Client: Which surface of the target, a plasmid stabilization protein from Lentisphaerota, does this nanobody cover?

The target sequence is MKVLFYAEAVQELRDAASYYKSIYTELGLDFQAEIKTQIHKISENPELSPIRDDMTRRISLARFPYFIIYLLEKDIIWIVAVAHHKRFPDYWKNRI

The starting nanobody is QVQLVESGGGLVQTGGSLRLSCAASGRTFSSYAMGWFRQAPGKEREFVSSINGDGSFTFYANSVKGRFTISRDNAKNTVYLQMNSLKAEDTAVYYCAAAYVPRGGVPLWGNFDYWGQGTQVTVSS

The two are predicted to dock like this:
Amino acid sequence: MKVLFYAEAVQELRDAASYYKSIYTELGLDFQAEIKTQIHKISENPELSPIRDDMTRRISLARFPYFIIYLLEKDIIWIVAVAHHKRFPDYWKNRI
Amino acid sequence: QVQLVESGGGLVQTGGSLRLSCAASGRTFSSYAMGWFRQAPGKEREFVSSINGDGSFTFYANSVKGRFTISRDNAKNTVYLQMNSLKAEDTAVYYCAAAYVPRGGVPLWGNFDYWGQGTQVTVSS
């Protein structure tokens, strides 16, 4: 399936990767690598995570306190947000 | 069908600059996100940069951020990669790629539908 990011999700990914790189370079690379790994898992089995009332699904990163918020639309997986655990719930809801 | 042809590769010294171009044939170029990838001998192809259909969003691999700039000219069906402060590790075949993107989606490392044949960039000391 094709995976497309919302522009806001791209910015969140950039900001998070920048934050971890500011601690040390390898940590920023590890963050991006885990995002890529989780995107791969989503693309292989997009319905594994439960659908929520707003039609979105989420998956947690293993090493980092982030969710990937996504939705399925026909043959496209939309990455709606790369959300830190401490952000207020559903802050991305107005994107959908 | 979209065909992509890269140009502008060559030999350049460390610290130098090159500008790659990718000409797209086909219609509705603004409906396609464009990307640059590279592959060094014996290594996997890696993402370099991407730009969405109207050019409002760009994304860069960490290894090139601050040195490379992606841009597009939709009137000329062309995407560019300006490469500054080149290093030996930038030596690779550079590929242009295109993905159809409804509603301005961004295909970071994801599924690009069309690929060029590549242009060689060699950075020597």
């Amino acid at each position: 399936m094709k995976v497309l990011f919302y522009a806001e999700a791209v910015q969140e990914l950039r900001d998070a990767a920048s934050y971890y790189k500011s601690i040390y370079t390898e940590l920023g690379l590890d963050f991006q690598a885990e995002i890529k790994t989780q995107i791969h898992k989503i693309s292989e089995n997009p319905e594994l995570s439960p659908i929520r009332d707003d039609m979105t699904r989420r998956i947690s990163l293993a090493r980092f306190p982030y969710f990937i918020i996504y939705l399925l639309e026909k043959d496209i997986i939309w990455i709606v947000a790369v959300a830190h655990h401490k952000r207020f719930p559903d802050y991305w809801k107005n994107r959908i | 069908q979209v065909q992509l042809v890269e140009s502008g590769g060559g030999l350049v010294q460390t610290g130098g600059s090159l500008r790659l171009s990718c000409a797209a044939s086909g219609r509705t170029f603004s409906s396609y996100a464009m990307g640059w990838f590279r592959q060094a001998p014996g290594k996997e192809r890696e993402f370099v940069s991407s730009i969405n259909g109207d050019g409002s969003f760009t994304f860069y691999a960490n290894s090139v951020k601050g040195r490379f700039t992606i841009s597009r000219d939709n009137a000329k069906n062309t995407v560019y990669l300006q490469m500054n402060s080149l290093k030996a590790e930038d030596t690779a075949v550079y590929y242009c790629a295109a993905a159809y993107v409804p509603r301005g989606g961004v295909p970071l490392w994801g599924n690009f539908d069309y690929w060029g044949q590549g242009t060689q960039v060699t950075v020597s000391s």

Consultant: It covers the target's N-terminal strand, neighbouring strands and parts of two helices, mainly with CDR3, helped by CDR2 and the framework. No binder here has been made or tested; all structures and outcomes are computed. Numbering is sequential along each chain, with no antibody scheme. Each round makes substitutions in the reference, the best nanobody so far.

Client: What does Gly105→Asn/Val106→Ile/Pro107→Met do to the strength of the complex?

Consultant: It greatly weakens the predicted complex. In the reference, these CDR3 residues follow the target's first strand: Val106 makes a backbone hydrogen bond with target Phe5, and Pro107 rests on target Leu4. The variant has no reliable placement. Replacing both glycine and proline may reshape the loop, but the effects cannot be separated.

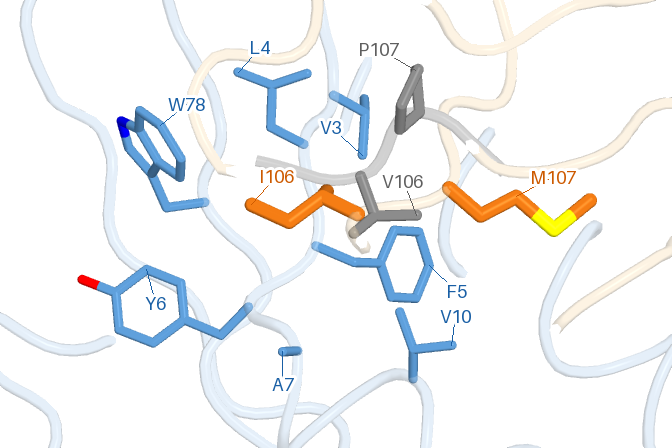
Val106→Ile and Pro107→Met near target Leu4, Phe5 and Val10, with old side chains gray, new ones orange and target residues blue. Dashes in these pictures mark polar contacts in a single prediction; the text follows the consensus of the predictions, so the two can differ.

Client: Is binding preserved, improved or reduced following Thr58→Ser/Arg103→Lys/Asp113→Thr?

Consultant: Sharply reduced, the prediction says. The reference has a backbone hydrogen bond from Thr58 to target Arg14, and salt bridges from Arg103 to target Glu73 and Asp113 to target Lys2. The variant's position is uncertain. Lysine keeps its charge while threonine cannot form a salt bridge, making the change at 113 a plausible suspect.

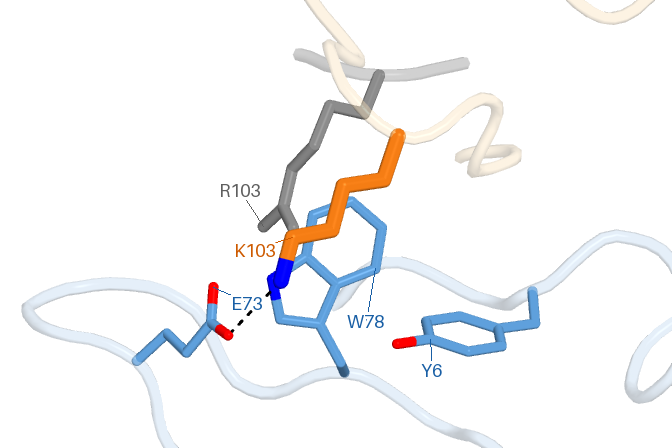
Arg103→Lys beside target Glu73 and Trp78.

Client: Does Thr58→Tyr/Arg103→Val/Asn111→Gln make the association less stable?

Consultant: Yes, much less stable in the model, with no dependable binding geometry. Valine lacks the charge and reach that let Arg103 meet target Glu73 and Trp78. Glutamine may also disturb Asn111's hydrogen bond to the backbone of target Val3, and tyrosine adds bulk in CDR2. Any could contribute.

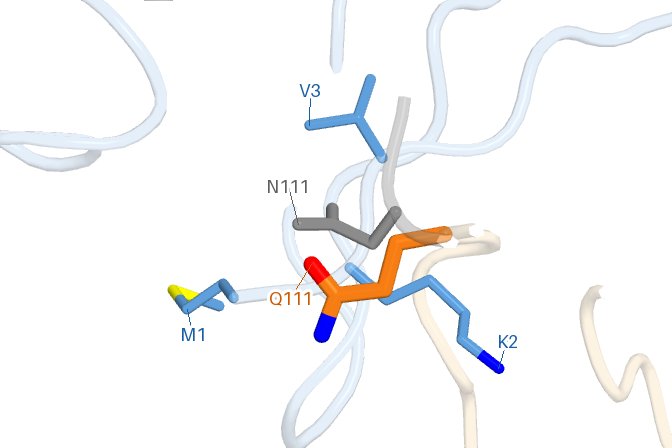
Asn111→Gln, laid onto the earlier design's pose, near target Met1, Lys2 and Val3.

Client: What does Gly110→Asn do to binding strength?

Consultant: Nothing notable is predicted. Glycine has no consistent target contact; asparagine grazes target Val3, while the binder's Trp109 loses contact with target Ile35. There seems to be room for a side chain, but the starting design remains the reference.

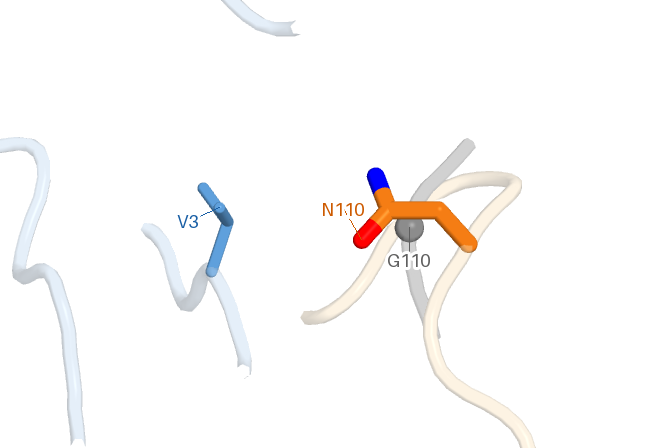
Gly110→Asn beside target Val3.

Client: How does binding fare after Phe57→Tyr/Val101→Ser/Val106→Ile?

Consultant: Predicted binding improves, and this becomes the reference. Phe57 lay against target Ala7; tyrosine, with its added hydroxyl, meets target Val10 and hydrogen-bonds to target Arg14. Ile106 keeps valine's contacts and also reaches target Ala7, while Ser101, like valine, only skims target Leu4. Fuller coverage of the helix may outweigh the binder's Asn62 losing target Leu29 and Gln32, though no single substitution can be credited.

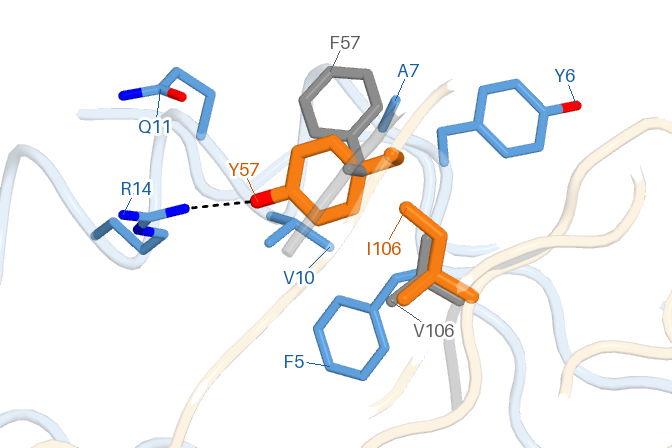
Val106→Ile and Phe57→Tyr near target Phe5, Ala7, Val10 and Arg14.

Client: Does Arg103→His/Gly105→Leu/Trp109→Asp destabilize the association?

Consultant: Yes, severely; the prediction no longer places the nanobody with confidence. Trp109 lies against target Phe5, Leu13, Ile35 and Lys36, a largely hydrophobic patch that a small, charged aspartate should cover poorly. Histidine probably also forfeits the salt bridge to target Glu73, and leucine may crowd the loop.

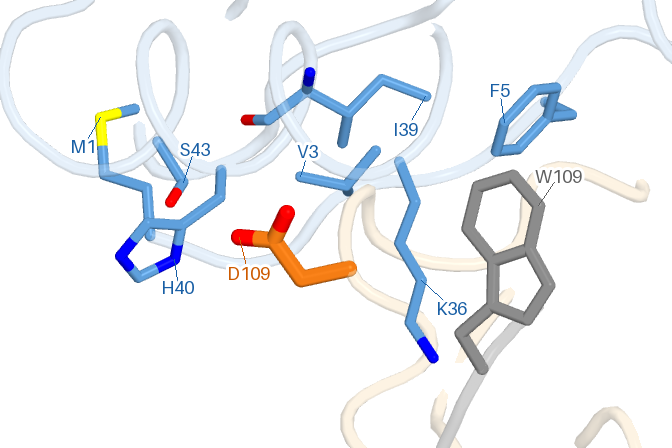
Trp109→Asp, laid onto the earlier design's pose, near target Phe5, Lys36 and Ile39.

Client: What does Tyr57→Phe/Phe59→Tyr/Gly105→Tyr do to the complex?

Consultant: It is predicted to be far weaker, with no settled arrangement. In CDR2, Tyr57 loses its hydroxyl, and Phe59, which sits against target Val10 and Arg14, gains one. The biggest change is at Gly105, which brushes target Leu4, Phe5 and Trp78. A ring may not fit there, although this round does not isolate it.

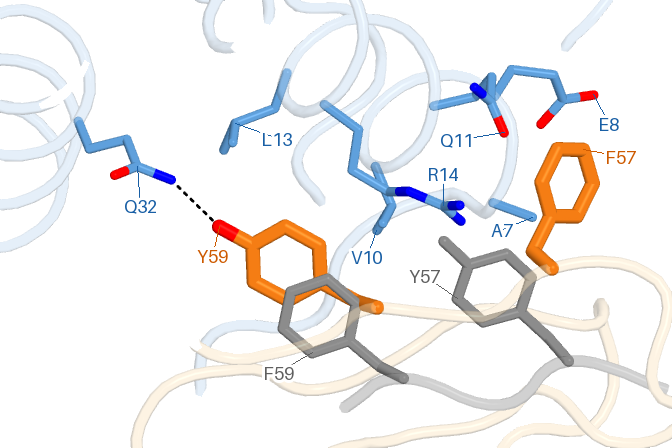
Tyr57→Phe and Phe59→Tyr near target Ala7, Val10 and Arg14.

Client: Is binding preserved, improved or reduced with Pro107→Ala/Gly110→Asn/Asn111→Gly?

Consultant: Improved in the prediction, so all three carry forward. Ala107 touches target Leu4 more lightly than proline, Asn110 now rests on target Val3, and position 111 remains only loosely in contact. The binder's Asn62 regains target Leu29 and Gln32, and its Phe59 reaches target Leu13, while Ile106 and Trp109 shed some contacts. Asn110 alone was neutral earlier, so the combination may let the loop settle differently.

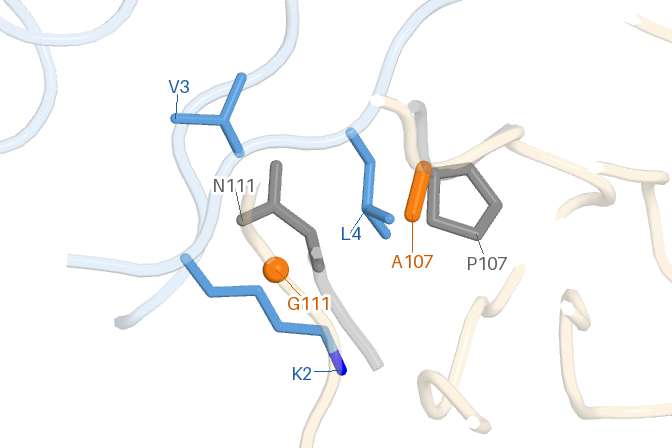
Asn111→Gly and Pro107→Ala along target Lys2, Val3 and Leu4.

Client: Does Ile106→Tyr make the association less stable?

Consultant: Yes, the computed stability falls steeply. Yet tyrosine keeps the backbone hydrogen bond to target Phe5, still lies against target Phe5 and Val10, and adds target Ala7. The contacts do not explain the drop; perhaps the ring fits this space only with strain.

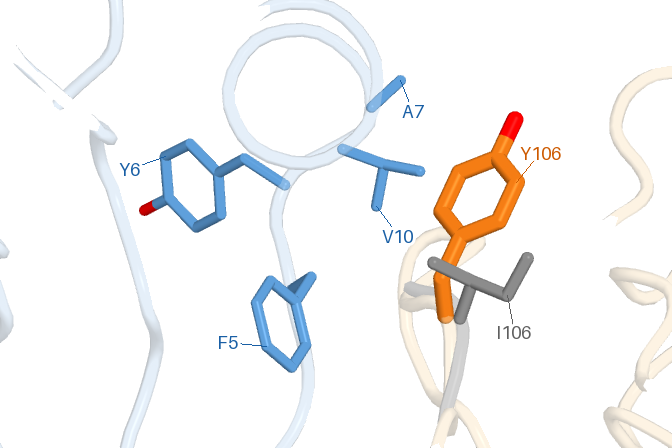
Ile106→Tyr near target Phe5, Ala7 and Val10.

Client: What does Leu108→Glu do to the strength of the complex?

Consultant: It weakens the modelled complex drastically, leaving no trustworthy pose. Leu108 lies against the ring of target Phe5. Glutamate would bring a charge to that nonpolar surface, and stripping away its water is probably too costly. This substitution alone is enough for the loss.

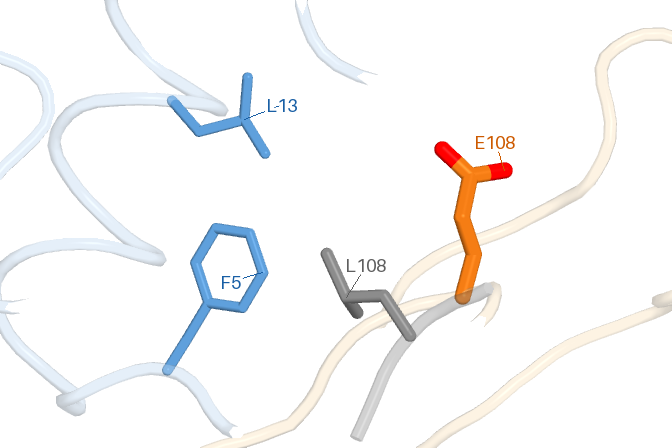
Leu108→Glu near target Phe5 and Leu13.

Client: Where does Tyr100→Leu/Gly105→Arg/Asp113→Ser leave binding?

Consultant: Greatly reduced in the prediction, with the placement unresolved. Target Lys2 is held by Tyr100's backbone hydrogen bond and Asp113's salt bridge. Leucine could keep the former, but serine cannot supply the latter. Arginine also puts a long side chain where Gly105 skirts target Phe5 and Trp78, so the cause is ambiguous.

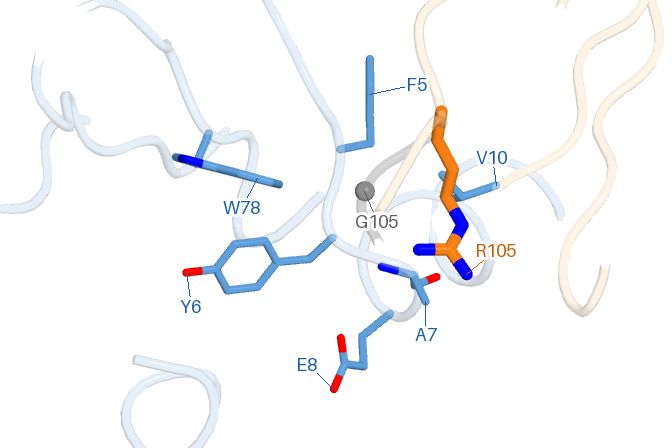
Gly105→Arg, laid onto the earlier design's pose, near target Phe5, Tyr6 and Trp78.

Client: Does Phe112→Tyr loosen the association?

Consultant: No, it is predicted to become more stable, and this is the new reference. Neither residue at this CDR3 position touches the target consistently, so contacts offer no explanation. The hydroxyl might help support the loop's shape.

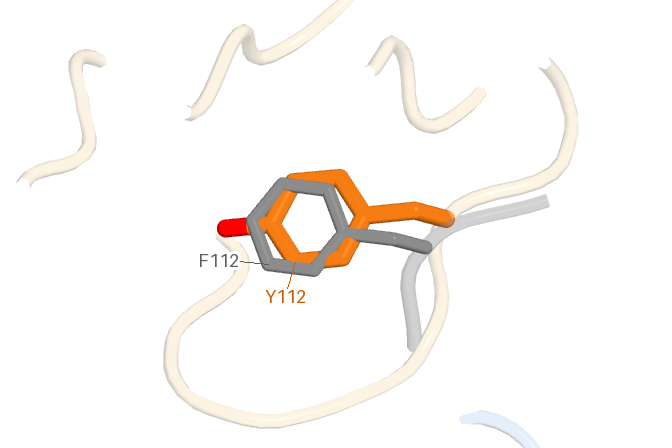
Phe112→Tyr, with no target residue close enough to be drawn.

Client: What does Pro102→Asp/Gly105→Tyr/Asn110→Asp do to binding strength?

Consultant: Predicted strength drops heavily, and no clear binding mode emerges. Pro102 sits against target Ile76 and Asn110 against target Val3, so both aspartates would bring charge to hydrophobic neighbours. Gly105 again gains a bulky ring, which may add to the trouble.

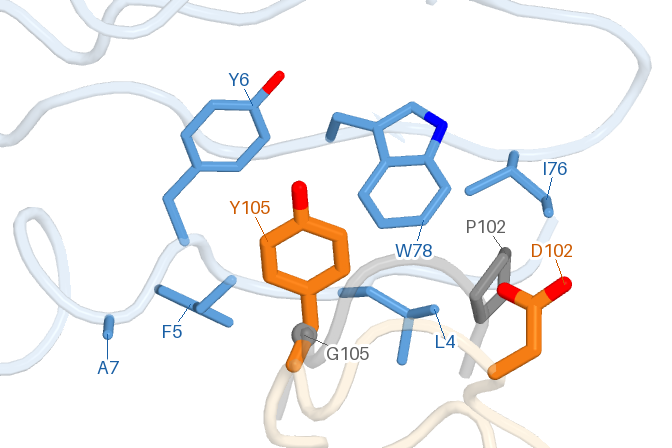
Gly105→Tyr and Pro102→Asp near target Leu4, Ile76 and Trp78.

Client: Is binding preserved, improved or reduced following Arg103→Lys/Ile106→Leu/Ala107→Met?

Consultant: Reduced, according to the model. Lys103 keeps the salt bridge to target Glu73 but loses arginine's contact with target Trp78. Leu106 keeps the backbone hydrogen bond but no longer nestles against target Phe5. Met107 gains contact with target Lys2 and Leu4, apparently too little to compensate, especially as the binder's Phe59 leaves target Val10 and its Asn110 leaves target Val3.

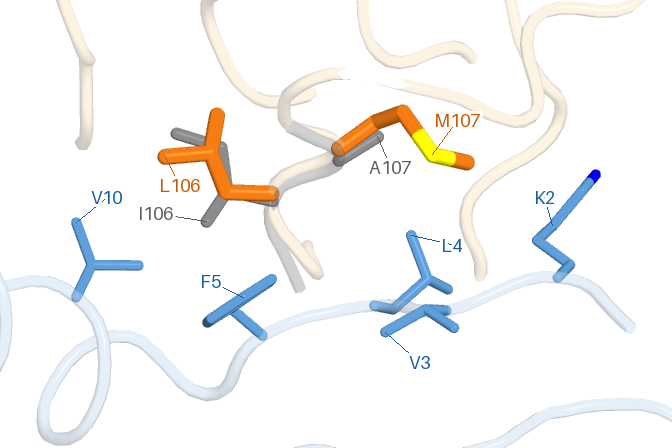
Ile106→Leu and Ala107→Met near target Lys2, Leu4, Phe5 and Val10.

Client: Does Tyr57→Phe/Pro102→Arg/Leu108→Ile make the association less stable?

Consultant: No, predicted stability is about the same, and the reference stays. Either ring at 57 now rests on target Ala7, and Ile108 meets target Phe5 as leucine does. Arg102 trades proline's contact with target Ile76 for target Trp78 and a salt bridge to target Glu73. The binder's Arg103 meanwhile loses target Trp78, suggesting that the arginines share one site with little net gain.

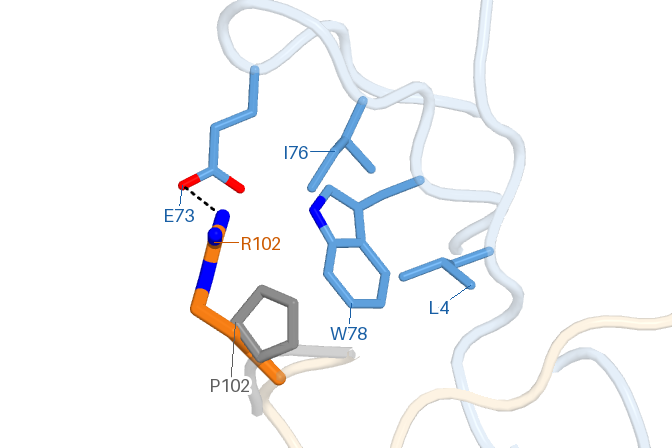
Pro102→Arg near target Glu73, Ile76 and Trp78.

Client: What does Ser101→Val/Ala107→Pro/Asn110→Met do to the complex?

Consultant: It weakens predicted binding. Val101 and Met110 keep their predecessors' contacts with target Leu4 and Val3 respectively, and Pro107 sits more closely on target Leu4 than alanine. The binder's Phe59 loses target Leu13, but other nonpolar contacts appear, so the contacts give no clear reason.

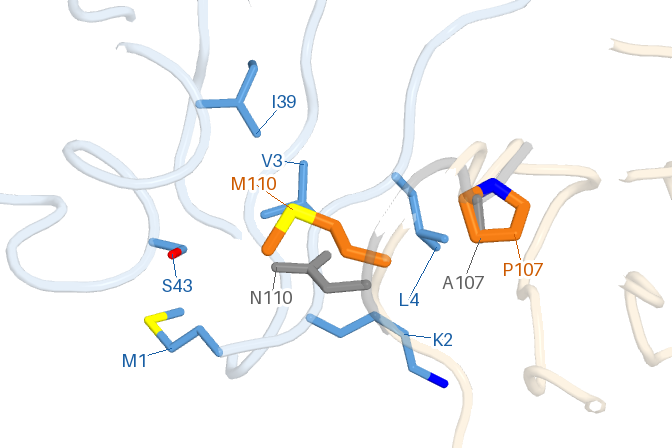
Asn110→Met and Ala107→Pro near target Lys2, Val3 and Leu4.

Client: Which design comes out best overall?

Consultant: The one carrying Phe57→Tyr/Val101→Ser/Val106→Ile/Pro107→Ala/Gly110→Asn/Asn111→Gly/Phe112→Tyr. It is predicted to bind far better than the start, with a confidently modelled interface.

Its sequence is QVQLVESGGGLVQTGGSLRLSCAASGRTFSSYAMGWFRQAPGKEREFVSSINGDGSYTFYANSVKGRFTISRDNAKNTVYLQMNSLKAEDTAVYYCAAAYSPRGGIALWNGYDYWGQGTQVTVSS

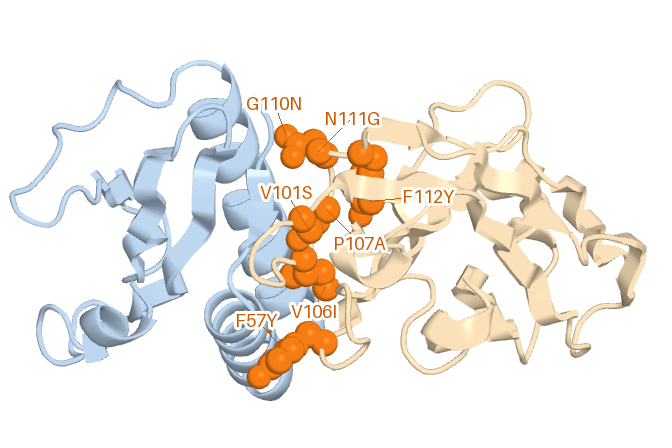
The whole final complex, target pale blue and binder pale orange, with side chains that differ from the start as orange spheres.

Client: What does this target want from a binder?

Consultant: The predictions favor a CDR3 lying along the target's first strand, with backbone hydrogen bonds from binder positions 100 and 106 to target Lys2 and Phe5. Around target Phe5 they favor branched aliphatic side chains: isoleucine at 106, and leucine or isoleucine at 108. The binder's Trp109 covers target Ile35, Lys36 and Ile39, while its aromatic rings at 57 and 59 cover the helix from target Ala7 to Arg14.

Complementary charges flank this core: the binder's Asp113 for target Lys2, and its Arg103 for target Glu73 and Trp78. Away from direct contact, tyrosine is preferred to phenylalanine at binder position 112.

The clearest things to avoid in the binder are glutamate at 108 and tyrosine at 106. Replacing Gly105 or Trp109, or removing the charge at 103 or 113, also accompanies large predicted losses, though always alongside other substitutions. Extra contacts alone do not guarantee better predicted binding.